# Mutating an antibody Fv against bacteriophage CI repressor

The target was the bacteriophage CI repressor from Campylobacterales.

Target sequence: MLNMQSVVRRIKDVLIDEYKINVLDKNVAHELGLTATALSSQKSRDLIPYDALAMFCIRRKVSVNWLFFGVGNMEMDYAKKNL

Starting Fv, numbered sequentially along each chain: VH: DVQLQESGPSLVKPSQTLSLTCSVTGDSVSSRSWSWIRKFPGNRLEYMGYVNKPGDIYYNPSLKSRISITRDTSKNQYYLDLNSVTTEDTATYYCANLHRGYWGQGTLVTVSA VL: DIVLTQSPATLSVTPGNSVSLSCRASQSVNDNLHWYQQKSHESPRLLIKYANQRMSGIPSRFRGRGRGTRFRLSINSVETEDFGMYFCQQNYGSPKTFGGGTKLEIK

A model of the two together, with the target as the first chain:
């Protein structure tokens, strides 16, 4: 299901490998080029920052289907592009 | 598919160092956060520590003076050393990527004279 | 340390009935509470992340809820393969901690 809370949770799962304890909402905001306040508003209003998320997927090699809907694998499989 | 497999001795004497290896296949040990977790008799689980992608190390304070976690990217392995063991360290030891839910099969280590 | 207290310690159920397992945190973990199943002689299996987000391949009869300090795992119409240990686990604080577990056994 596409909603901003679930998207933020999946972004935290992508970022956690670089963190010592936990990924905070402010860290997600920074990754997306948003302020913490903007991210909080987007989560509560279920507003999807499509451009920022697309760039995140490119930078982190993350599947759009997985990030948006939780479908398939987290990481984009470049081998499948050739099928 | 990512697979983790623990290896090392099943019996260690008190006061010695417990040394375990986790072999990782299907992913790079330098790309993820990798953890050690142990399960005591009686089903109590304890998070021991990790090494993350940048190479940061975390140790549970309860083990801080005795624990060492390291990795070797050329062998695609990471390691646990636990010094000065006692019978209270008898447990099943797991290597894991906790956040992705990947676990090794576990290895029972008994500390006994 | 954030202490996770699971109750009951043992839960006996006839297959087909529904159960609810409790996990209480000594301080808020927001939604950073996760559920594992561990059957005899197997590694822990991650069922639910972030209190209510089922992992891929986990049957819909498993449902999680909660936020803050009080969490539950529900299993509707328990099946024979569901018997085993269930642990809650938090990633909010350091160290990461597990609950003491609930044993789900056949009645």
């Amino acid at each position: 299901m596409l909603n901003m809370q679930s998207v933020v949770r999946r972004i935290k799962d992508v970022l956690i490998d670089e963190y010592k304890i936990n990924v905070l909402d402010k860290n997600v905001a920074h990754e997306l080029g948003l302020t913490a306040t903007a991210l909080s508003s987007q989560k509560s209003r279920d507003l999807i920052p499509y451009d920022a998320l697309a760039m995140f997927c490119i930078r982190r090699k993350v599947s759009v289907n997985w990030l948006f809907f939780g479908v398939g694998n987290m990481e984009m499989d470049y081998a499948k592009k050739n099928l | 598919d990512v697979q983790l497999q623990e290896s090392g001795p099943s019996l260690v004497k008190p006061s010695q160092t417990l040394s375990l290896t986790c072999s990782v296949t299907g992913d790079s040990v330098s790309s993820r956060s990798w953890s050690w977790i142990r399960k005591f008799p009686g089903n109590r689980l304890e998070y021991m520590g990790y090494v993350n992608k940048p190479g940061d190390i975390y140790y549970n304070p309860s083990l801080k003076s005795r624990i060492s976690i390291t990795r070797d990217t050329s062998k695609n392995q990471y390691y646990l050393d636990l010094n000065s063991v006692t019978t209270e360290d008898t447990a099943t030891y797991y290597c894991a990527n906790l956040h992705r839910g990947y676990w090794g099969q576990g290895t029972l280590v008994t500390v006994s004279a | 340390d954030i202490v996770l207290t699971q109750s009951p310690a043992t839960l006996s159920v006839t297959p087909g009935n529904s159960v609810s397992l409790s996990c209480r945190a000594s301080q808020s973990v927001n939604d950073n509470l996760h559920w594992y199943q561990q059957k005899s002689h197997e590694s822990p299996r991650l069922l639910i992340k972030y209190a209510n987000q089922r992992m891929s391949g986990i049957p819909s009869r498993f449902r999680g809820r909660g936020r803050g300090t009080r969490f539950r795992l529900s299993i509707n119409s328990v099946e024979t393969e569901d018997f085993g240990m269930y642990f809650c686990q938090q990633n909010y604080g350091s160290p990461k901690t597990f609950g003491g577990g609930t044993k789900l056994e056949i009645k």

All structures and effects of mutations were inferred from computational predictions, not measured.

## VH Arg100→Tyr / VL Asp31→Leu

This mutant showed a large loss in predicted affinity. VH Arg100 had paired with target Asp17 and rested against Met74, while VL Asp31 had paired with target Arg9. Removing these charges plausibly mattered, but no reliable complex emerged to inspect.

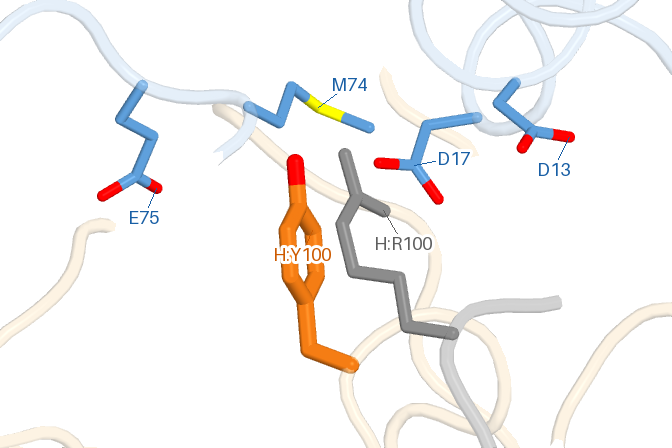
VH Arg100→Tyr near target Asp17 and Met74, with the old side chain gray, the new one orange and target residues blue. The close-ups each come from a single predicted structure, whose polar contacts are dashed; only those that persist from model to model count as bonds in the text.

## VH Arg32→Lys / VH Asn52→Ser

These mutations were predicted to leave the Fv far less able to bind. VH Arg32 had formed salt bridges with target Asp17 and Glu75, and VH Asn52 had hydrogen-bonded to the target's Tyr19 backbone. Serine may have been too short, though the mutant's placement was uncertain.

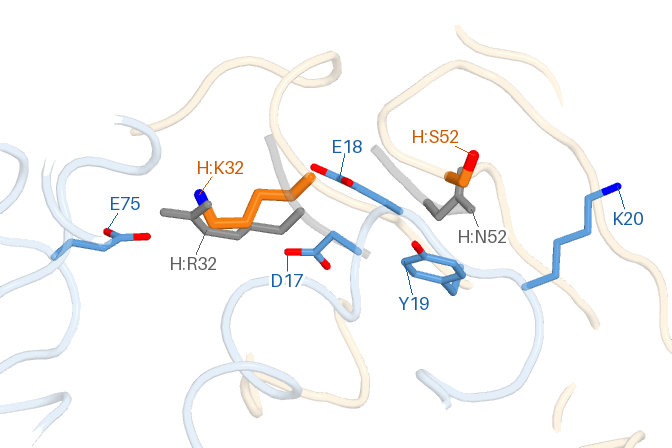
VH Arg32→Lys / VH Asn52→Ser near target Asp17, Tyr19 and Glu75.

## VH Arg32→Val / VL Ser94→Glu

Swapped into the reference, still the starting Fv, this pair impaired modelled binding. VH Val32 touched target Asp17 without arginine's salt bridges, and VL Glu94 lay against target Ile21. A carboxylate is a poor partner for isoleucine, but either mutation could have been responsible.

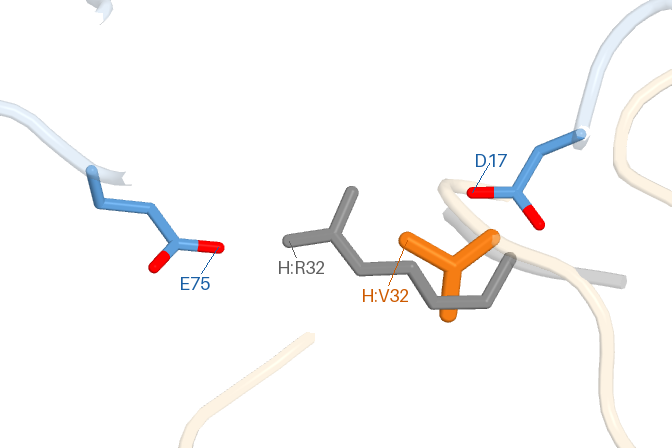
VH Arg32→Val beside target Asp17 and Glu75.

## VH Pro54→Asn / VL Gly93→Ile

Predicted affinity fell steeply. VH Pro54 had leaned on target Glu18, whereas VL Gly93 had made no consistent contact. Replacing proline and glycine can reshape loops, but without a dependable model that remained conjecture.

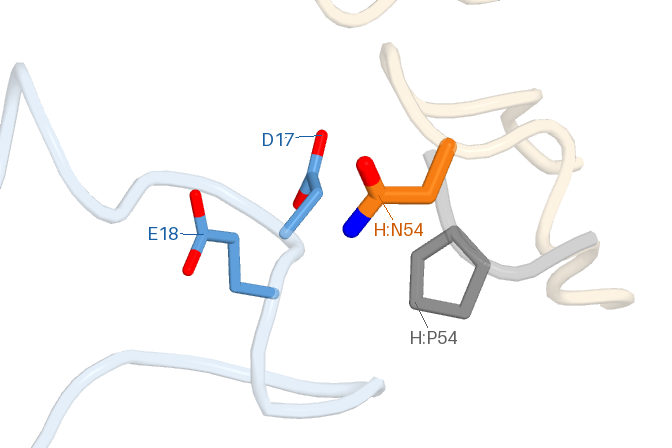
VH Pro54→Asn beside target Asp17 and Glu18.

## VH Tyr50→Phe / VH Asn52→Gln

This mutant was expected to be much less capable of binding. VH Tyr50 and VH Asn52 had hydrogen-bonded to the target backbone at Lys20 and Tyr19, respectively. Deleting the hydroxyl and lengthening the amide side chain may have spoiled that fit; the complex could not be modelled convincingly.

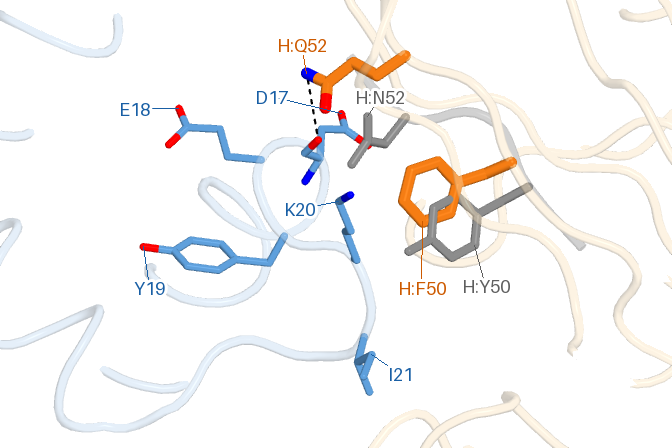
VH Tyr50→Phe / VH Asn52→Gln near target Tyr19 and Lys20.

## VH Arg32→Lys / VL Lys96→Leu

Introduced together, these mutations boosted predicted binding, and the mutant became the reference. VH Lys32 stayed against target Asp17, although arginine's salt bridges disappeared. At VL position 96, a hydrogen bond to the target's Ile21 backbone gave way to leucine packing against that residue, and VL Asn91 took up the backbone bond. The nonpolar pairing plausibly helped, though it was not tested alone.

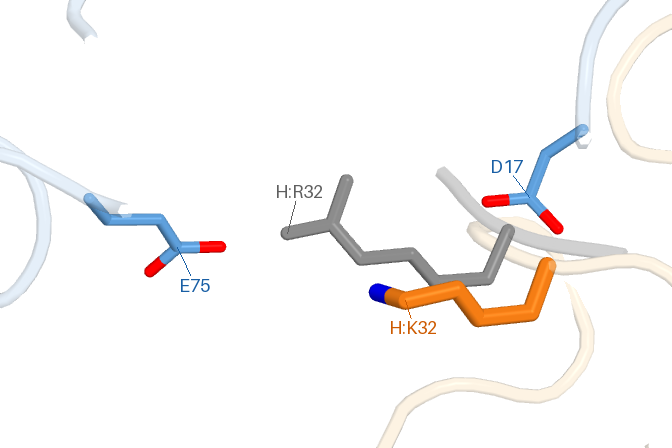
VH Arg32→Lys beside target Asp17 and Glu75.

## VL Asn52→Thr / VL Leu96→Lys

The result was a loss in predicted affinity. VL Thr52 lacked asparagine's hydrogen bond to target Arg9, and the restored VL Lys96 only grazed target Ile21. This fitted a preference for leucine beside Ile21, although the lost bond could also have contributed.

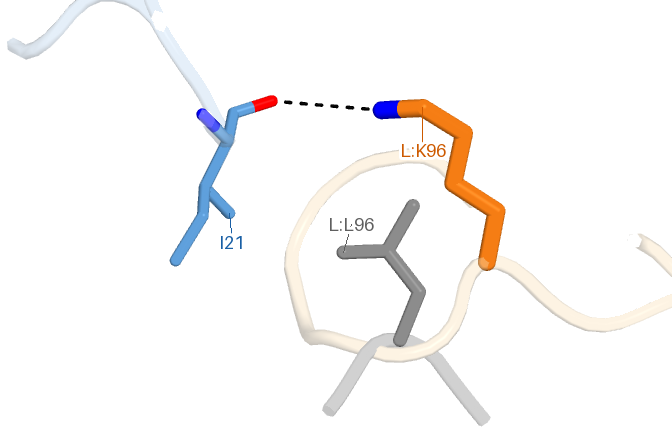
VL Leu96→Lys beside target Ile21.

## VL Asn32→Gln / VL Asn52→Asp

This pair was predicted to leave the Fv better able to bind, and was carried forward. VL Asn32 had only brushed target Asn22, but the longer glutamine hydrogen-bonded to target Lys12 and the Val23 backbone. VL Asp52 turned a hydrogen bond with target Arg9 into a salt bridge. Both added reach and complementary charge seemed to suit this basic patch.

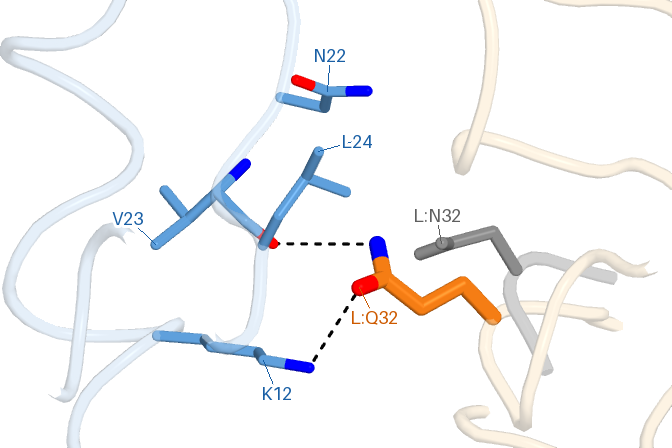
VL Asn32→Gln among target Lys12, Asn22 and Val23.

## VH Lys32→Arg / VL Asn30→Glu

Placed in the new reference, these mutations left computed binding about the same and were not kept. VH Arg32 regained its salt bridge to target Asp17, while VL Glu30, replacing an uninvolved asparagine, brought negative charge near target Asp25. The effects may have cancelled, or both been small.

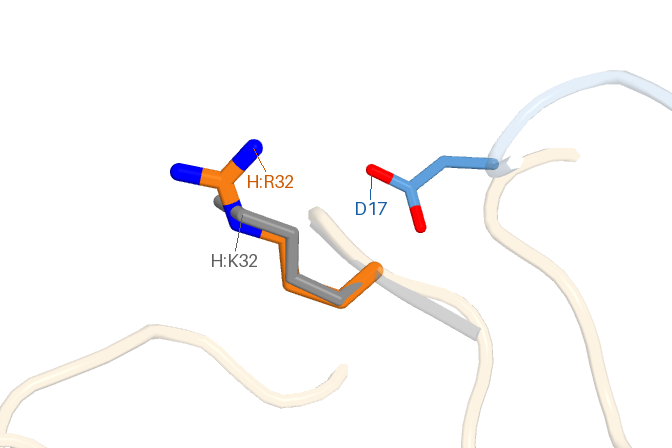
VH Lys32→Arg beside target Asp17.

## VH Lys32→Arg / VL Gln32→Arg

Predicted affinity dropped sharply. VH Arg32 formed salt bridges with target Asp17 and Glu75. VL Arg32 kept the bond to the target's Val23 backbone but set a positive charge beside Lys12, where glutamine had hydrogen-bonded. Since the preceding mutant had tolerated VH Arg32, this repulsion was the likelier cause.

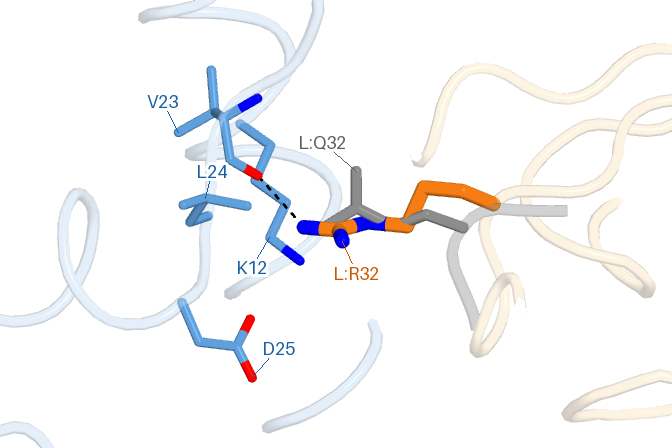
VL Gln32→Arg near target Lys12 and Val23.

## VH Ser31→Asp / VL Asp52→Thr

This mutant was expected to bind less well. VH position 31 stayed at the fringe of target Asp17. VL Thr52 reduced the salt bridge with target Arg9 to a hydrogen bond, and VL Gln32 let go of the target's Val23 backbone. Target Arg9 appeared to prefer an acidic partner.

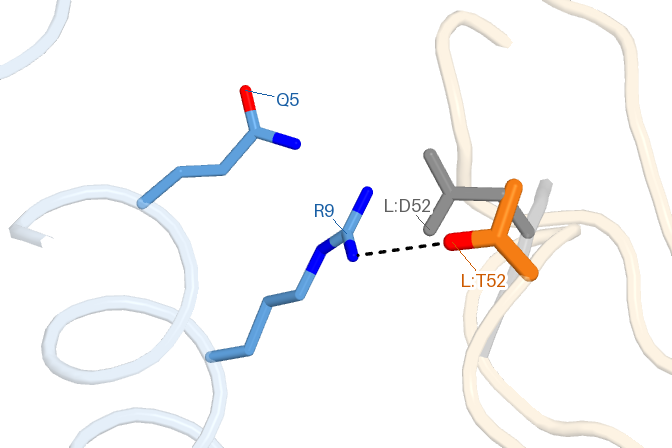
VL Asp52→Thr near target Gln5 and Arg9.

## VH Ser33→Gly / VH Tyr50→Gln

Swapped into the reference, these mutations improved modelled binding and were retained. VH Gly33 preserved the hydrogen bond to target Asp17, which came from its own backbone and needed no side chain. VH Gln50 still bonded to the target's Lys20 backbone but gave up tyrosine's packing and its bond to Ile21. Meanwhile VH Asn52 gained a bond to the target's Glu18 backbone and settled against Tyr19, so the smaller residues may have let the loop seat better.

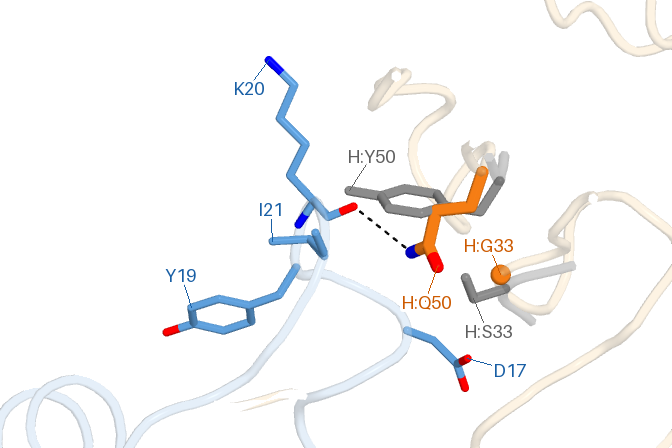
VH Ser33→Gly / VH Tyr50→Gln near target Asp17, Tyr19, Lys20 and Ile21.

## VL Asn30→Thr / VL Tyr50→Arg

This mutant lost predicted affinity. VL Tyr50 had lain against target Arg9 and Lys12 while hydrogen-bonding to Asp13. Arginine made a salt bridge to target Asp13 but put like charge beside Arg9, perhaps cancelling the benefit, and VL Gln32 lost its bond to target Lys12. VL Thr30 gave up only a glancing contact with target Asp25.

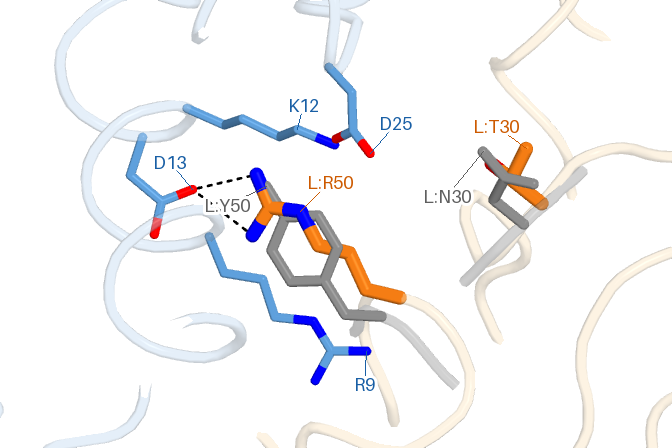
VL Asn30→Thr / VL Tyr50→Arg near target Arg9, Lys12, Asp13 and Asp25.

## VH His99→Tyr / VL Gln53→Trp

These mutations were predicted to make the Fv a weaker binder. VH Tyr99 reproduced histidine's contacts with target Asp13 and Ile16, and VL Trp53 lay against target Arg9 and Arg10, where glutamine had scarcely reached. VL Tyr50 lost its hydrogen bond to target Asp13, but otherwise the contacts offered little explanation.

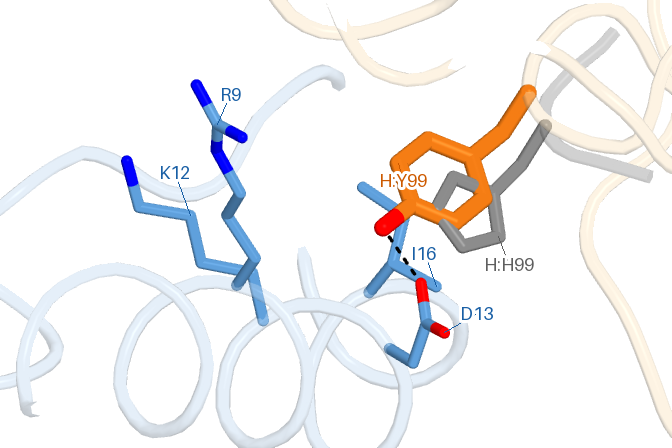
VH His99→Tyr near target Asp13 and Ile16.

## VH Gln50→Glu / VL Ser94→Phe

Put into the reference, this pair severely impaired computed binding. VL Phe94 added packing against target Lys20 and Ile21, but VH Glu50 lost the bond to the target's Lys20 backbone, and VH Asn52 lost its hold on target Glu18 and Tyr19. Unlike tyrosine and glutamine, charged glutamate has no side-chain hydrogen to donate, which may have loosened this loop.

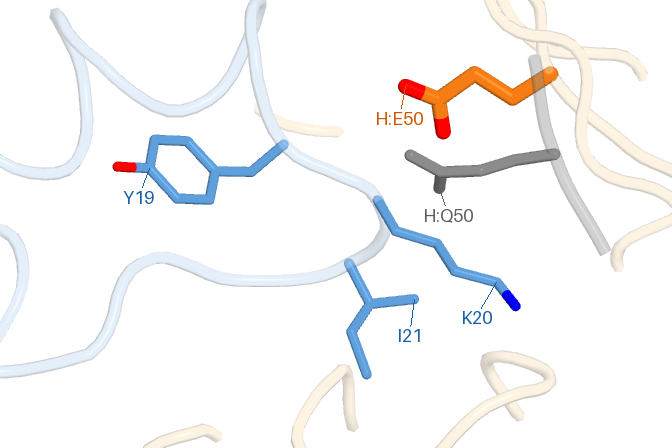
VH Gln50→Glu near target Tyr19, Lys20 and Ile21.

## VH Lys53→Thr / VH Pro54→Phe

Predicted affinity declined. VH Thr53 kept lysine's contacts with target Asp17 and added a hydrogen bond, while VH Phe54 replaced proline against target Glu18. However, neighbouring VH Asn52 disengaged from target Tyr19, suggesting an unfavorable shift of the loop.

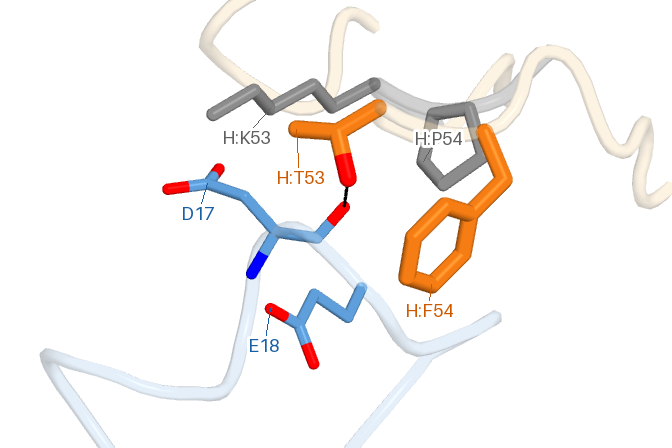
VH Lys53→Thr / VH Pro54→Phe beside target Asp17 and Glu18.

## VL Asp31→Ala / VL Gln32→Asn

This mutant was expected to be far less able to bind. VL Ala31 abolished a salt bridge to target Arg9, and the shorter VL Asn32 no longer reached target Lys12 or the Val23 backbone. Weakening adjacent anchors probably explained the drop, though their shares could not be separated.

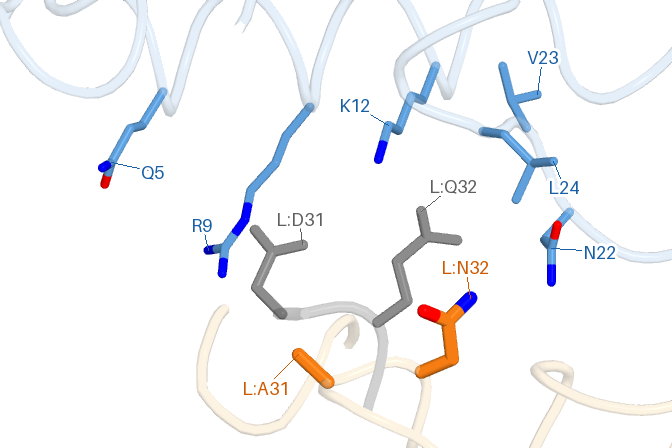
VL Asp31→Ala / VL Gln32→Asn near target Arg9, Lys12, Asn22 and Val23.

## The final Fv and what the predictions favored

The best design combined VH Arg32→Lys / Ser33→Gly / Tyr50→Gln with VL Asn32→Gln / Asn52→Asp / Lys96→Leu. Its interface was confidently modelled, and its predicted binding was far better than that of the starting Fv.

Final sequence: VH: DVQLQESGPSLVKPSQTLSLTCSVTGDSVSSKGWSWIRKFPGNRLEYMGQVNKPGDIYYNPSLKSRISITRDTSKNQYYLDLNSVTTEDTATYYCANLHRGYWGQGTLVTVSA VL: DIVLTQSPATLSVTPGNSVSLSCRASQSVNDQLHWYQQKSHESPRLLIKYADQRMSGIPSRFRGRGRGTRFRLSINSVETEDFGMYFCQQNYGSPLTFGGGTKLEIK

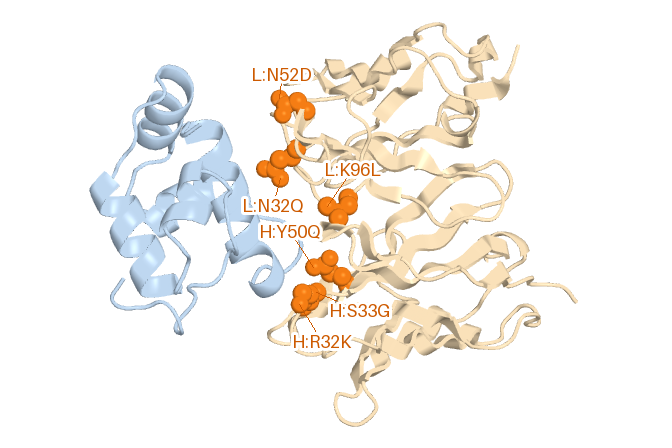
The final complex, with the target pale blue, the Fv pale orange and the mutated side chains as orange spheres.

Mutations came in pairs, so individual preferences remained inferences. Around target Arg9 and Lys12, the predictions favored acidic residues at VL 31 and 52, tyrosine at VL 50, and a long neutral amide at VL 32. Target Asp13 and Asp17 were met by VL Lys49, VH His99 and VH Arg100, while target Ile21 suited nonpolar packing from VL Leu96 and VH Tyr58.

Along the target backbone from Glu18 to Lys20, the models favored a hydrogen-bond donor at VH 50, best as glutamine alongside VH Gly33, with VH Asn52 and VH Pro54 preserved. They argued against placing positive charge beside target Arg9 or Lys12, removing Arg9's acidic partners, putting a carboxylate at VH 50, or adding bulk at the expense of existing hydrogen bonds.